# Nanobody edits against a DUF4926 domain-containing protein

The target is a DUF4926 domain-containing protein from Pseudomonadota.

Target sequence: MDEYSKLEKYIVASDVSSVRDGIGVEVYSGKDMLLEIFRDDTKKVREVTLYKKELDLELVEQAIAIFKKEIPWEFQE

Starting nanobody, numbered sequentially rather than by an antibody scheme: QLQLVESGGGLVQAGGSMRLSCAASRNITDYIVGWHRQAPGKQRELVAKILEEFTSYADSVKGRFTISRDNTKNTVYLQMNSLKVEDTAVYYCAASLQGSRHYYWGQGTQVTVSS

A model of the two together, with the target as the first chain:
């Protein structure tokens, strides 16, 4: 059984700008980003950004699961 | 060791176009490569990034800038159209392996947009 069968493509990407420093998961369908889950170490928050008005619930659940698996939970300096 | 060299910057009138190039010293197929910019007195910001066919852009440049890559030349490009004075900045090429927080940076190239 494919544990993440709803996820077509995701990448793990950091950001080191002065505005946002951290790391997260970007989820794609085709060329389109569907959502991003980012651990923002500057603001000390974990934020979800949606690029579609509606997303499949299981896709969102699996994206969160991938975020928890790939991204250390604790905020870093 | 990955080295990045930017080129293509210079002076351009508002409304004009310019293409920046980022030449890498080795194959960059597996790298997330991005363009960042820093204007005087402002914080450095991500402008655009690319991994394989996947791209993303800052809202301030969407529709005007296009990032692309040519893996046979180990080069990433930033096509900048409809330039505004606010686009004046030093532009830096940066690359990181997927999942890494370590970045390789170029030395930057100045883009100056005159009114």
């Amino acid at each position: 059984m494919d544990e993440y069968s709803k996820l077509e493509k995701y990448i793990v990407a950091s950001d080191v700008s002065s505005v946002r420093d951290g790391i997260g998961v970007e989820v794609y369908s085709g060329k389109d980003m569907l959502l991003e889950i980012f651990r923002d170490d500057t603001k000390k928050v974990r934020e979800v950004t949606l690029y579609k008005k509606e997303l499949d619930l299981e896709l969102v659940e699996q994206a969160i699961a991938i975020f928890k698996k790939e991204i250390p939970w604790e905020f870093q300096e | 060791q990955l080295q990045l060299v930017e080129s293509g910057g210079g002076l351009v009138q508002a409304g004009g176009s310019m293409r920046l190039s980022c030449a890498a010293s080795r194959n960059i197929t597996d790298y997330i490569v991005g363009w960042h910019r820093q204007a005087p007195g402002k914080q450095r910001e991500l402008v655009a990034k690319i991994l394989e066919e996947f791209t993303s852009y800052a809202d301030s440049v969407k529709g005007r800038f296009t990032i692309s890559r040519d893996n046979t030349k180990n080069t990433v490009y930033l096509q900048m159209n409809s330039l505004k004075v606010e686009d004046t900045a030093v532009y830096y090429c940066a690359a990181s392996l997927q999942g890494s927080r370590h970045y390789y940076w170029g030395q930057g190239t100045q883009v100056t947009v005159s009114s």

All structures and outcomes here are computed predictions, untested by experiment.

## Trial 1: T55V and R101L

Together, T55V and R101L are predicted to be damaging, so the starting design remains the parent, the best design so far. Binder Thr55 only grazes target Tyr28, whereas Arg101 forms salt bridges with target Asp21 and Asp41 and a hydrogen bond with Gln76. Leucine can make none of these bonds, a plausible cost, but the variant has no reliable pose and neither edit is isolated.

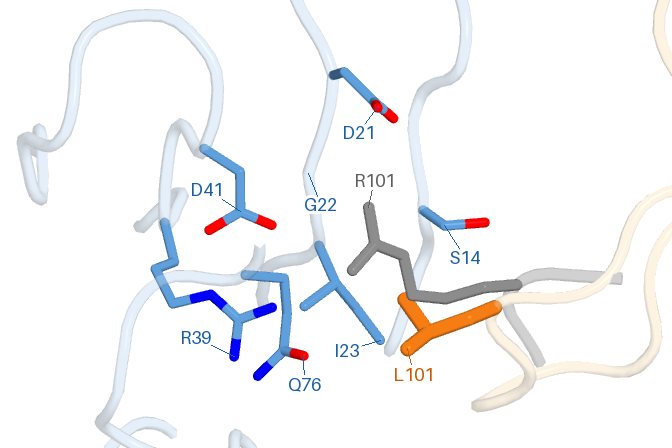
R101L, with the old side chain gray, the new one orange, and target residues including Asp21, Asp41 and Gln76 blue. Each close-up shows one of several predicted models, with close polar atoms joined by dashes; some don't hold up in repeat predictions, and the text doesn't count them.

## Trial 2: Q98I

With Q98I, computed binding goes down, and the parent stays. Binder Gln98 rests against target Ile11. Isoleucine might seem a natural partner, yet the variant cannot be placed confidently, suggesting that glutamine's shape or polar tip matters.

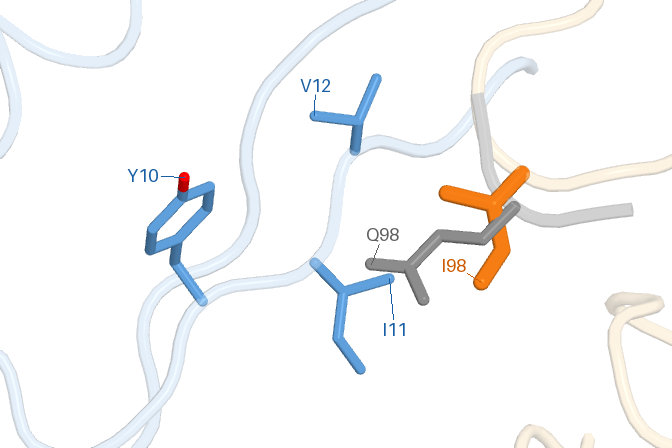
Q98I beside target Tyr10, Ile11 and Val12.

## Trial 3: G99Y

The G99Y variant is predicted to bind far more tightly and becomes the parent. In the binder's CDR3 loop, Gly99 makes a backbone-to-backbone hydrogen bond with Val12 on a target strand. Tyrosine keeps that bond and adds packing against Val12 and the target's helical Glu70, probably filling space that glycine leaves empty. Binder Phe54 also gains contact with target Ile11.

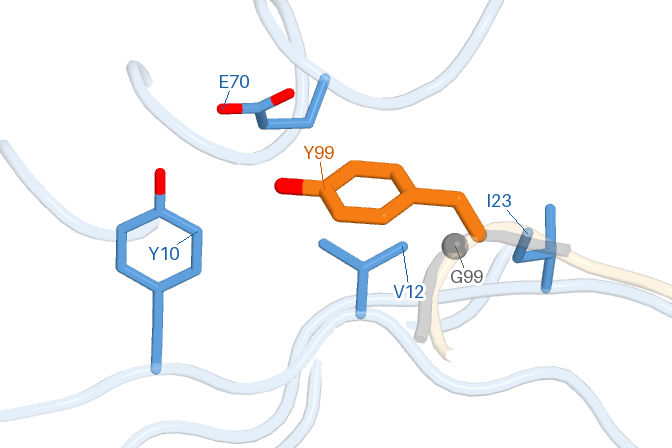
G99Y with target Tyr10, Val12, Ile23 and Glu70.

## Trial 4: K49Y and F54I

Predicted binding is much weaker with K49Y and F54I, and both are dropped. In the parent's CDR2, Lys49 forms a salt bridge with target Glu26, while Phe54 lies against target Lys9, Ile11 and Tyr28. No dependable pose emerges. Losing the charge pair is a likely cause, though branched isoleucine may also fit poorly.

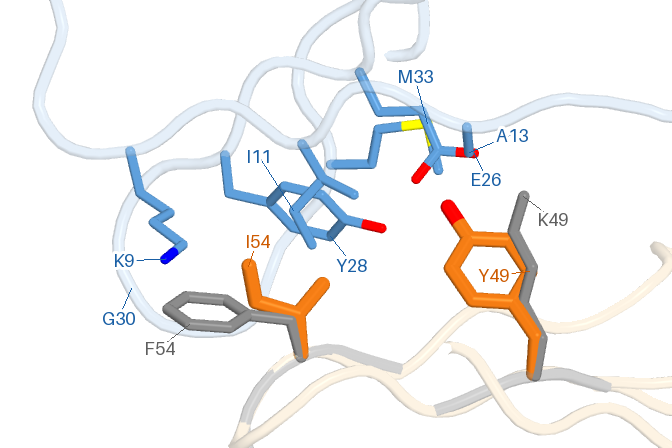
K49Y and F54I laid onto the parent's pose, near target Lys9, Ile11, Glu26 and Tyr28.

## Trial 5: F54L and S96T

F54L with S96T is predicted to be advantageous, and both carry forward. Binder Leu54 retains packing against target Lys9 and Tyr28 but gives up Ile11. Binder Thr96, like the serine before it, only brushes target Ser14, and framework Gln43 loses contact with target Val19. These contacts do not explain the gain.

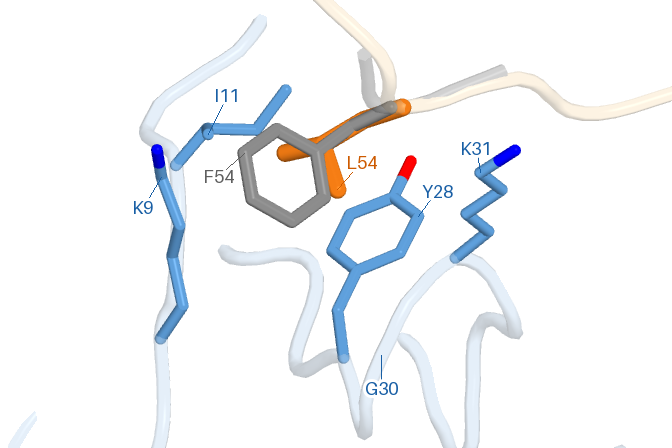
F54L among target Lys9, Ile11 and Tyr28.

## Trial 6: S56R and R101Y

S56R and R101Y leave computed binding about level, so the parent stands. Binder Ser56 scarcely reaches the target, while Arg56 meets target Met33 and forms salt bridges with Glu26 and Glu36, albeit near the like-charged Arg20. Binder Tyr101 trades arginine's salt bridges for packing against target Ile23 and a hydrogen bond to Arg39. Gains at one site may offset losses at the other.

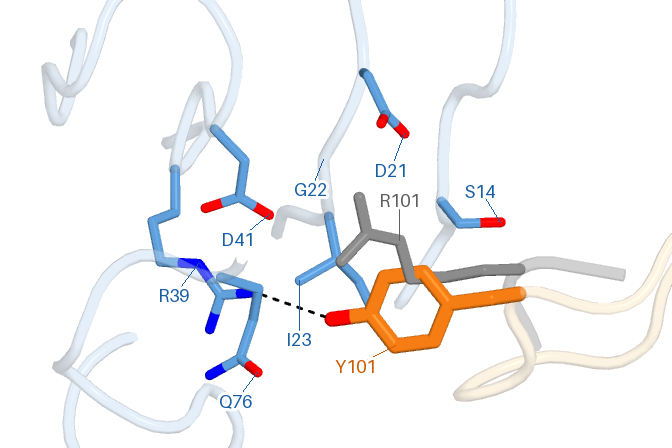
R101Y with target Asp21, Ile23, Arg39 and Asp41.

## Trial 7: L54D and S100H

Computed binding falls sharply with L54D and S100H, and neither is kept. The parent's Leu54 sits against target Lys9 and Tyr28, and Ser100 hydrogen-bonds through its backbone to target Ser14. Aspartate may be costly to strip of water, or histidine may crowd the target strand. Without a trustworthy pose, both remain guesses.

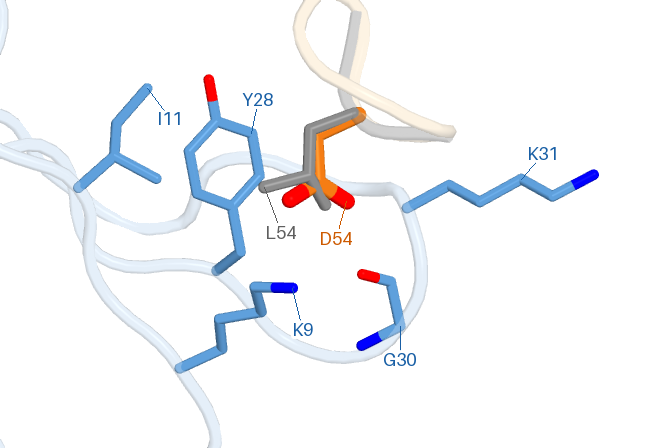
L54D laid onto the parent's pose, beside target Lys9, Ile11 and Tyr28.

## Trial 8: E53Y and Q98A

The pair E53Y and Q98A is predicted to be severely damaging and is discarded. Binder Glu53 hardly touches target Lys31, but Gln98 in this parent both contacts target Ile11 and hydrogen-bonds to the backbone of Val12. The variant's placement is uncertain. Alanine lacks glutamine's reach and amide, making Q98A the likelier culprit, although E53Y may contribute.

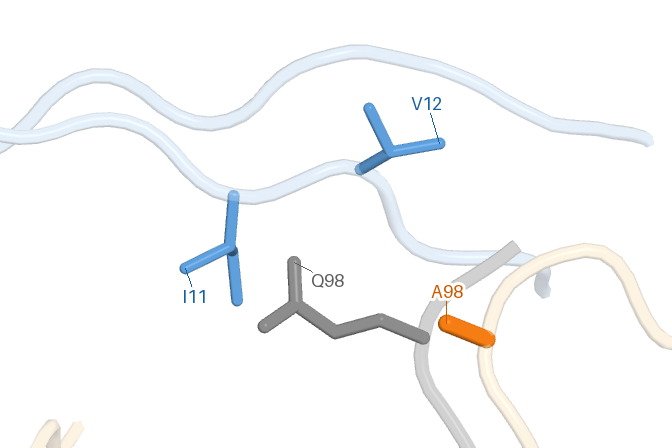
Q98A next to target Ile11 and Val12.

## Trial 9: I32L and Q98P

With I32L and Q98P, the nanobody is predicted to bind far more weakly, leaving the parent in place. Binder Ile32, in CDR1, covers target Ala13, and leucine could alter that fit. Proline removes the glutamine side chain that meets target Ile11 and Val12, and may distort CDR3. The prediction gives no convincing complex to separate these effects.

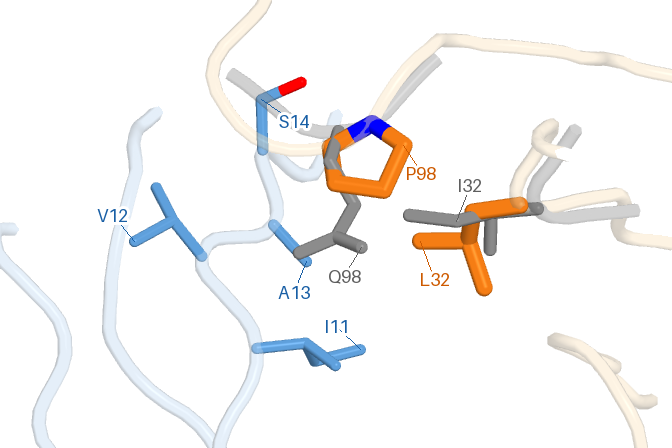
I32L and Q98P along target Ile11, Val12, Ala13 and Ser14.

## Trial 10: I32Y and K49I

I32Y and K49I send computed binding steeply down, and both are set aside. Tyrosine may be too bulky where binder Ile32 meets target Ala13, and isoleucine cannot replace the salt bridge from binder Lys49 to target Glu26. As in trial 4, replacing Lys49 accompanies an unreliable pose, but again a second edit clouds the cause.

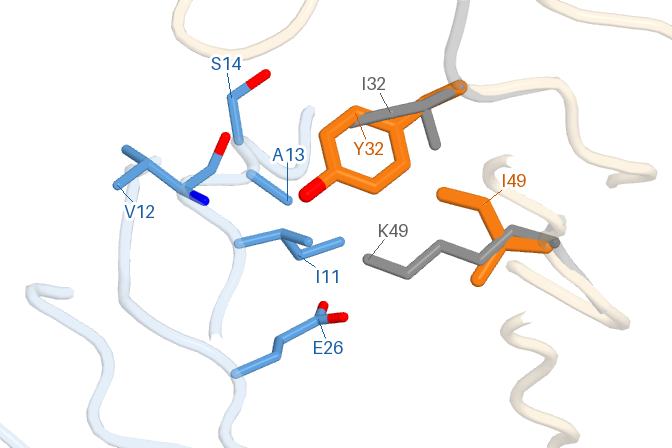
I32Y and K49I laid onto the parent's pose, with target residues including Ala13 and Glu26.

## Trial 11: E52D and E53Q

E52D and E53Q are predicted to be tolerated, with no clear gain, so the parent is unchanged. Binder Asp52 preserves glutamate's salt bridge to target Lys9, suggesting that charge matters more than length here. Binder Gln53 makes fuller contact with target Lys31, to no evident benefit.

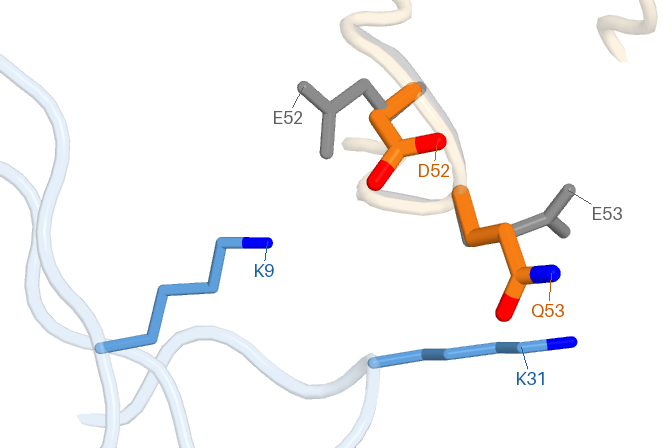
E52D and E53Q beside target Lys9 and Lys31.

## Trial 12: Y103V

Predicted binding is weaker with Y103V, which is not adopted. Binder Tyr103 hydrogen-bonds to both the backbone and side chain of target Ser14 and leans on Val16. Valine keeps only the Val16 contact. Elsewhere, binder Tyr99 loses a hydrogen bond to target Glu70, and binder Arg101 loses contact with target Gly22. New packing between binder Trp105 and target Val16 apparently cannot compensate.

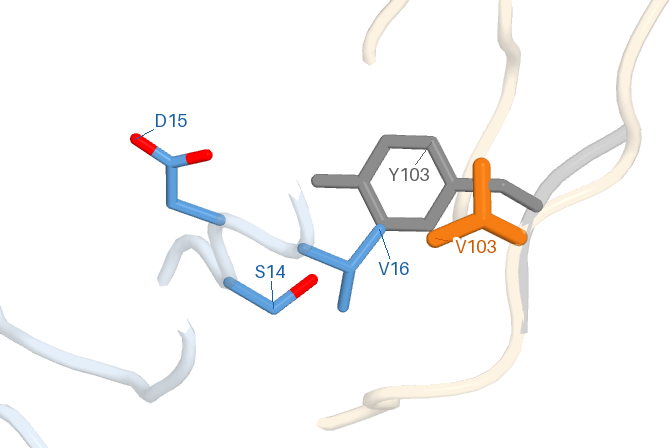
Y103V near target Ser14, Asp15 and Val16.

## Trial 13: Y99V and Y103V

Combining Y99V with Y103V is predicted to be highly damaging, and the parent stays. The variant has no credible pose. Because it fares worse than Y103V alone, the ring and hydroxyl of binder Tyr99 probably supply contacts with target Val12 and Glu70 that valine cannot match.

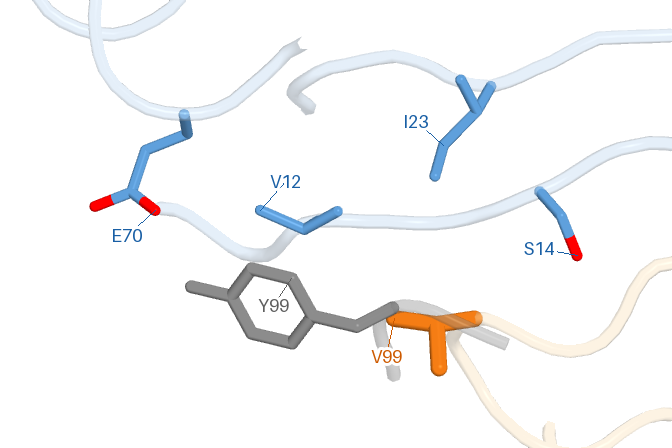
Y99V with target Val12, Ser14, Ile23 and Glu70.

## Trial 14: Y103N

Y103N makes predicted binding much weaker and is dropped. Binder Asn103 still touches target Val16, but the hydrogen bonds to Ser14 disappear, as does binder Arg101's contact with target Gly22. Polarity alone seems insufficient: asparagine is probably too short to reach Ser14 and a poorer hydrophobic partner than valine.

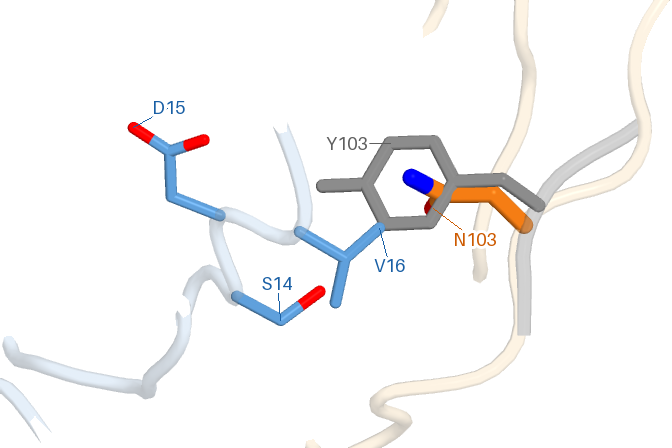
Y103N beside target Ser14, Asp15 and Val16.

## Trial 15: L51Y and Y103W

Computed binding is essentially unchanged by L51Y and Y103W, so neither carries forward. Binder Tyr51 lies against target Ile11 as leucine does. Binder Trp103 loses the bond to the backbone of target Ser14 but keeps one to its side chain, along with the Val16 packing. A large aromatic that can donate a hydrogen bond appears to suit this site.

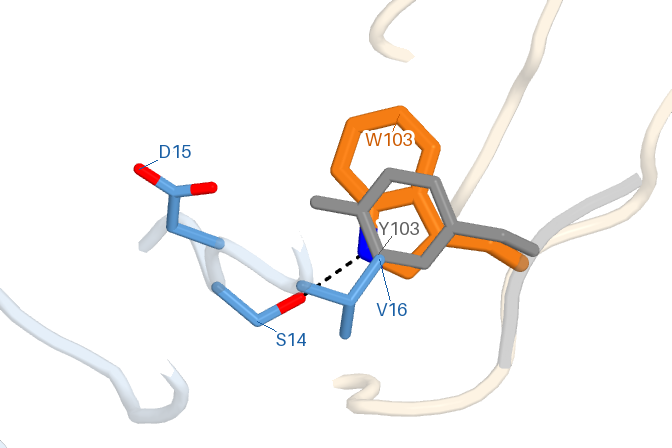
Y103W with target Ser14, Asp15 and Val16.

## Trial 16: T55S and S56H

With T55S and S56H, computed binding goes up, and the variant becomes the parent. Binder Thr55 and Ser56 only skim the target. In their place, Ser55 forms a backbone-to-backbone hydrogen bond with target Lys31, and His56 settles against target Met33 and Tyr51. Either new interaction, or both, could account for the gain.

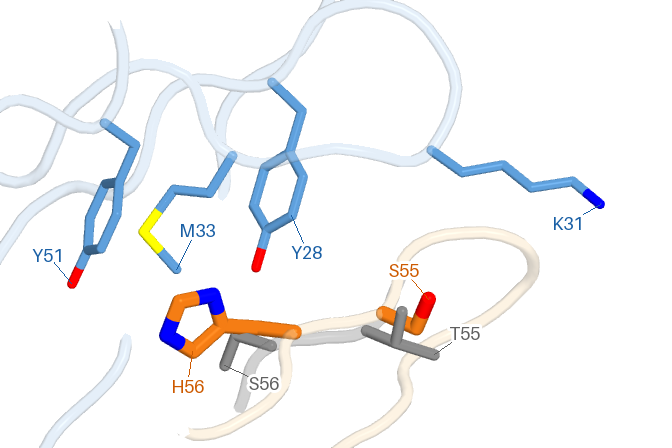
T55S and S56H among target Tyr28, Lys31, Met33 and Tyr51.

## The best design: F54L, T55S, S56H, S96T and G99Y

The trial 16 variant is the best overall and is predicted to bind far more tightly than the start.

Final sequence: QLQLVESGGGLVQAGGSMRLSCAASRNITDYIVGWHRQAPGKQRELVAKILEELSHYADSVKGRFTISRDNTKNTVYLQMNSLKVEDTAVYYCAATLQYSRHYYWGQGTQVTVSS

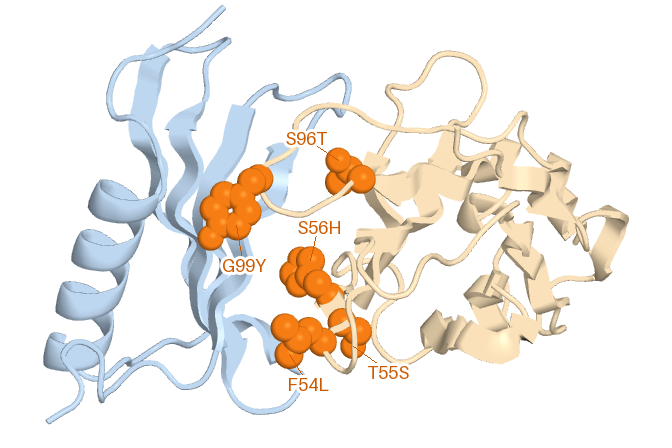
The final complex, with the target pale blue, the binder pale orange and side chains that differ from the start as orange spheres.

## What this target wants from a binder

The predictions favor a CDR3 that follows the target strand from Ile11 to Ser14, combining hydrogen bonds with packing. On the binder, that means glutamine at 98, tyrosine at 99, and tyrosine or perhaps tryptophan at 103. Single edits support the importance of all three positions. Binder Arg101 complements target Asp21 and Asp41, though tyrosine is tolerated there alongside S56R.

In CDR2, the evidence comes from paired edits and is less certain. The favored binder has lysine at 49 for target Glu26, an acid at 52 for target Lys9, leucine or tyrosine at 51 for target Ile11, and leucine at 54 for target Lys9 and Tyr28. Binder Ser55 and His56 together extend the interface.

The predictions disfavor short side chains at binder positions 99 and 103, and every tested replacement of Gln98. More tentatively, they argue against removing the binder's charge at 49, replacing Ile32, or introducing aspartate at 54, histidine at 100 or leucine at 101.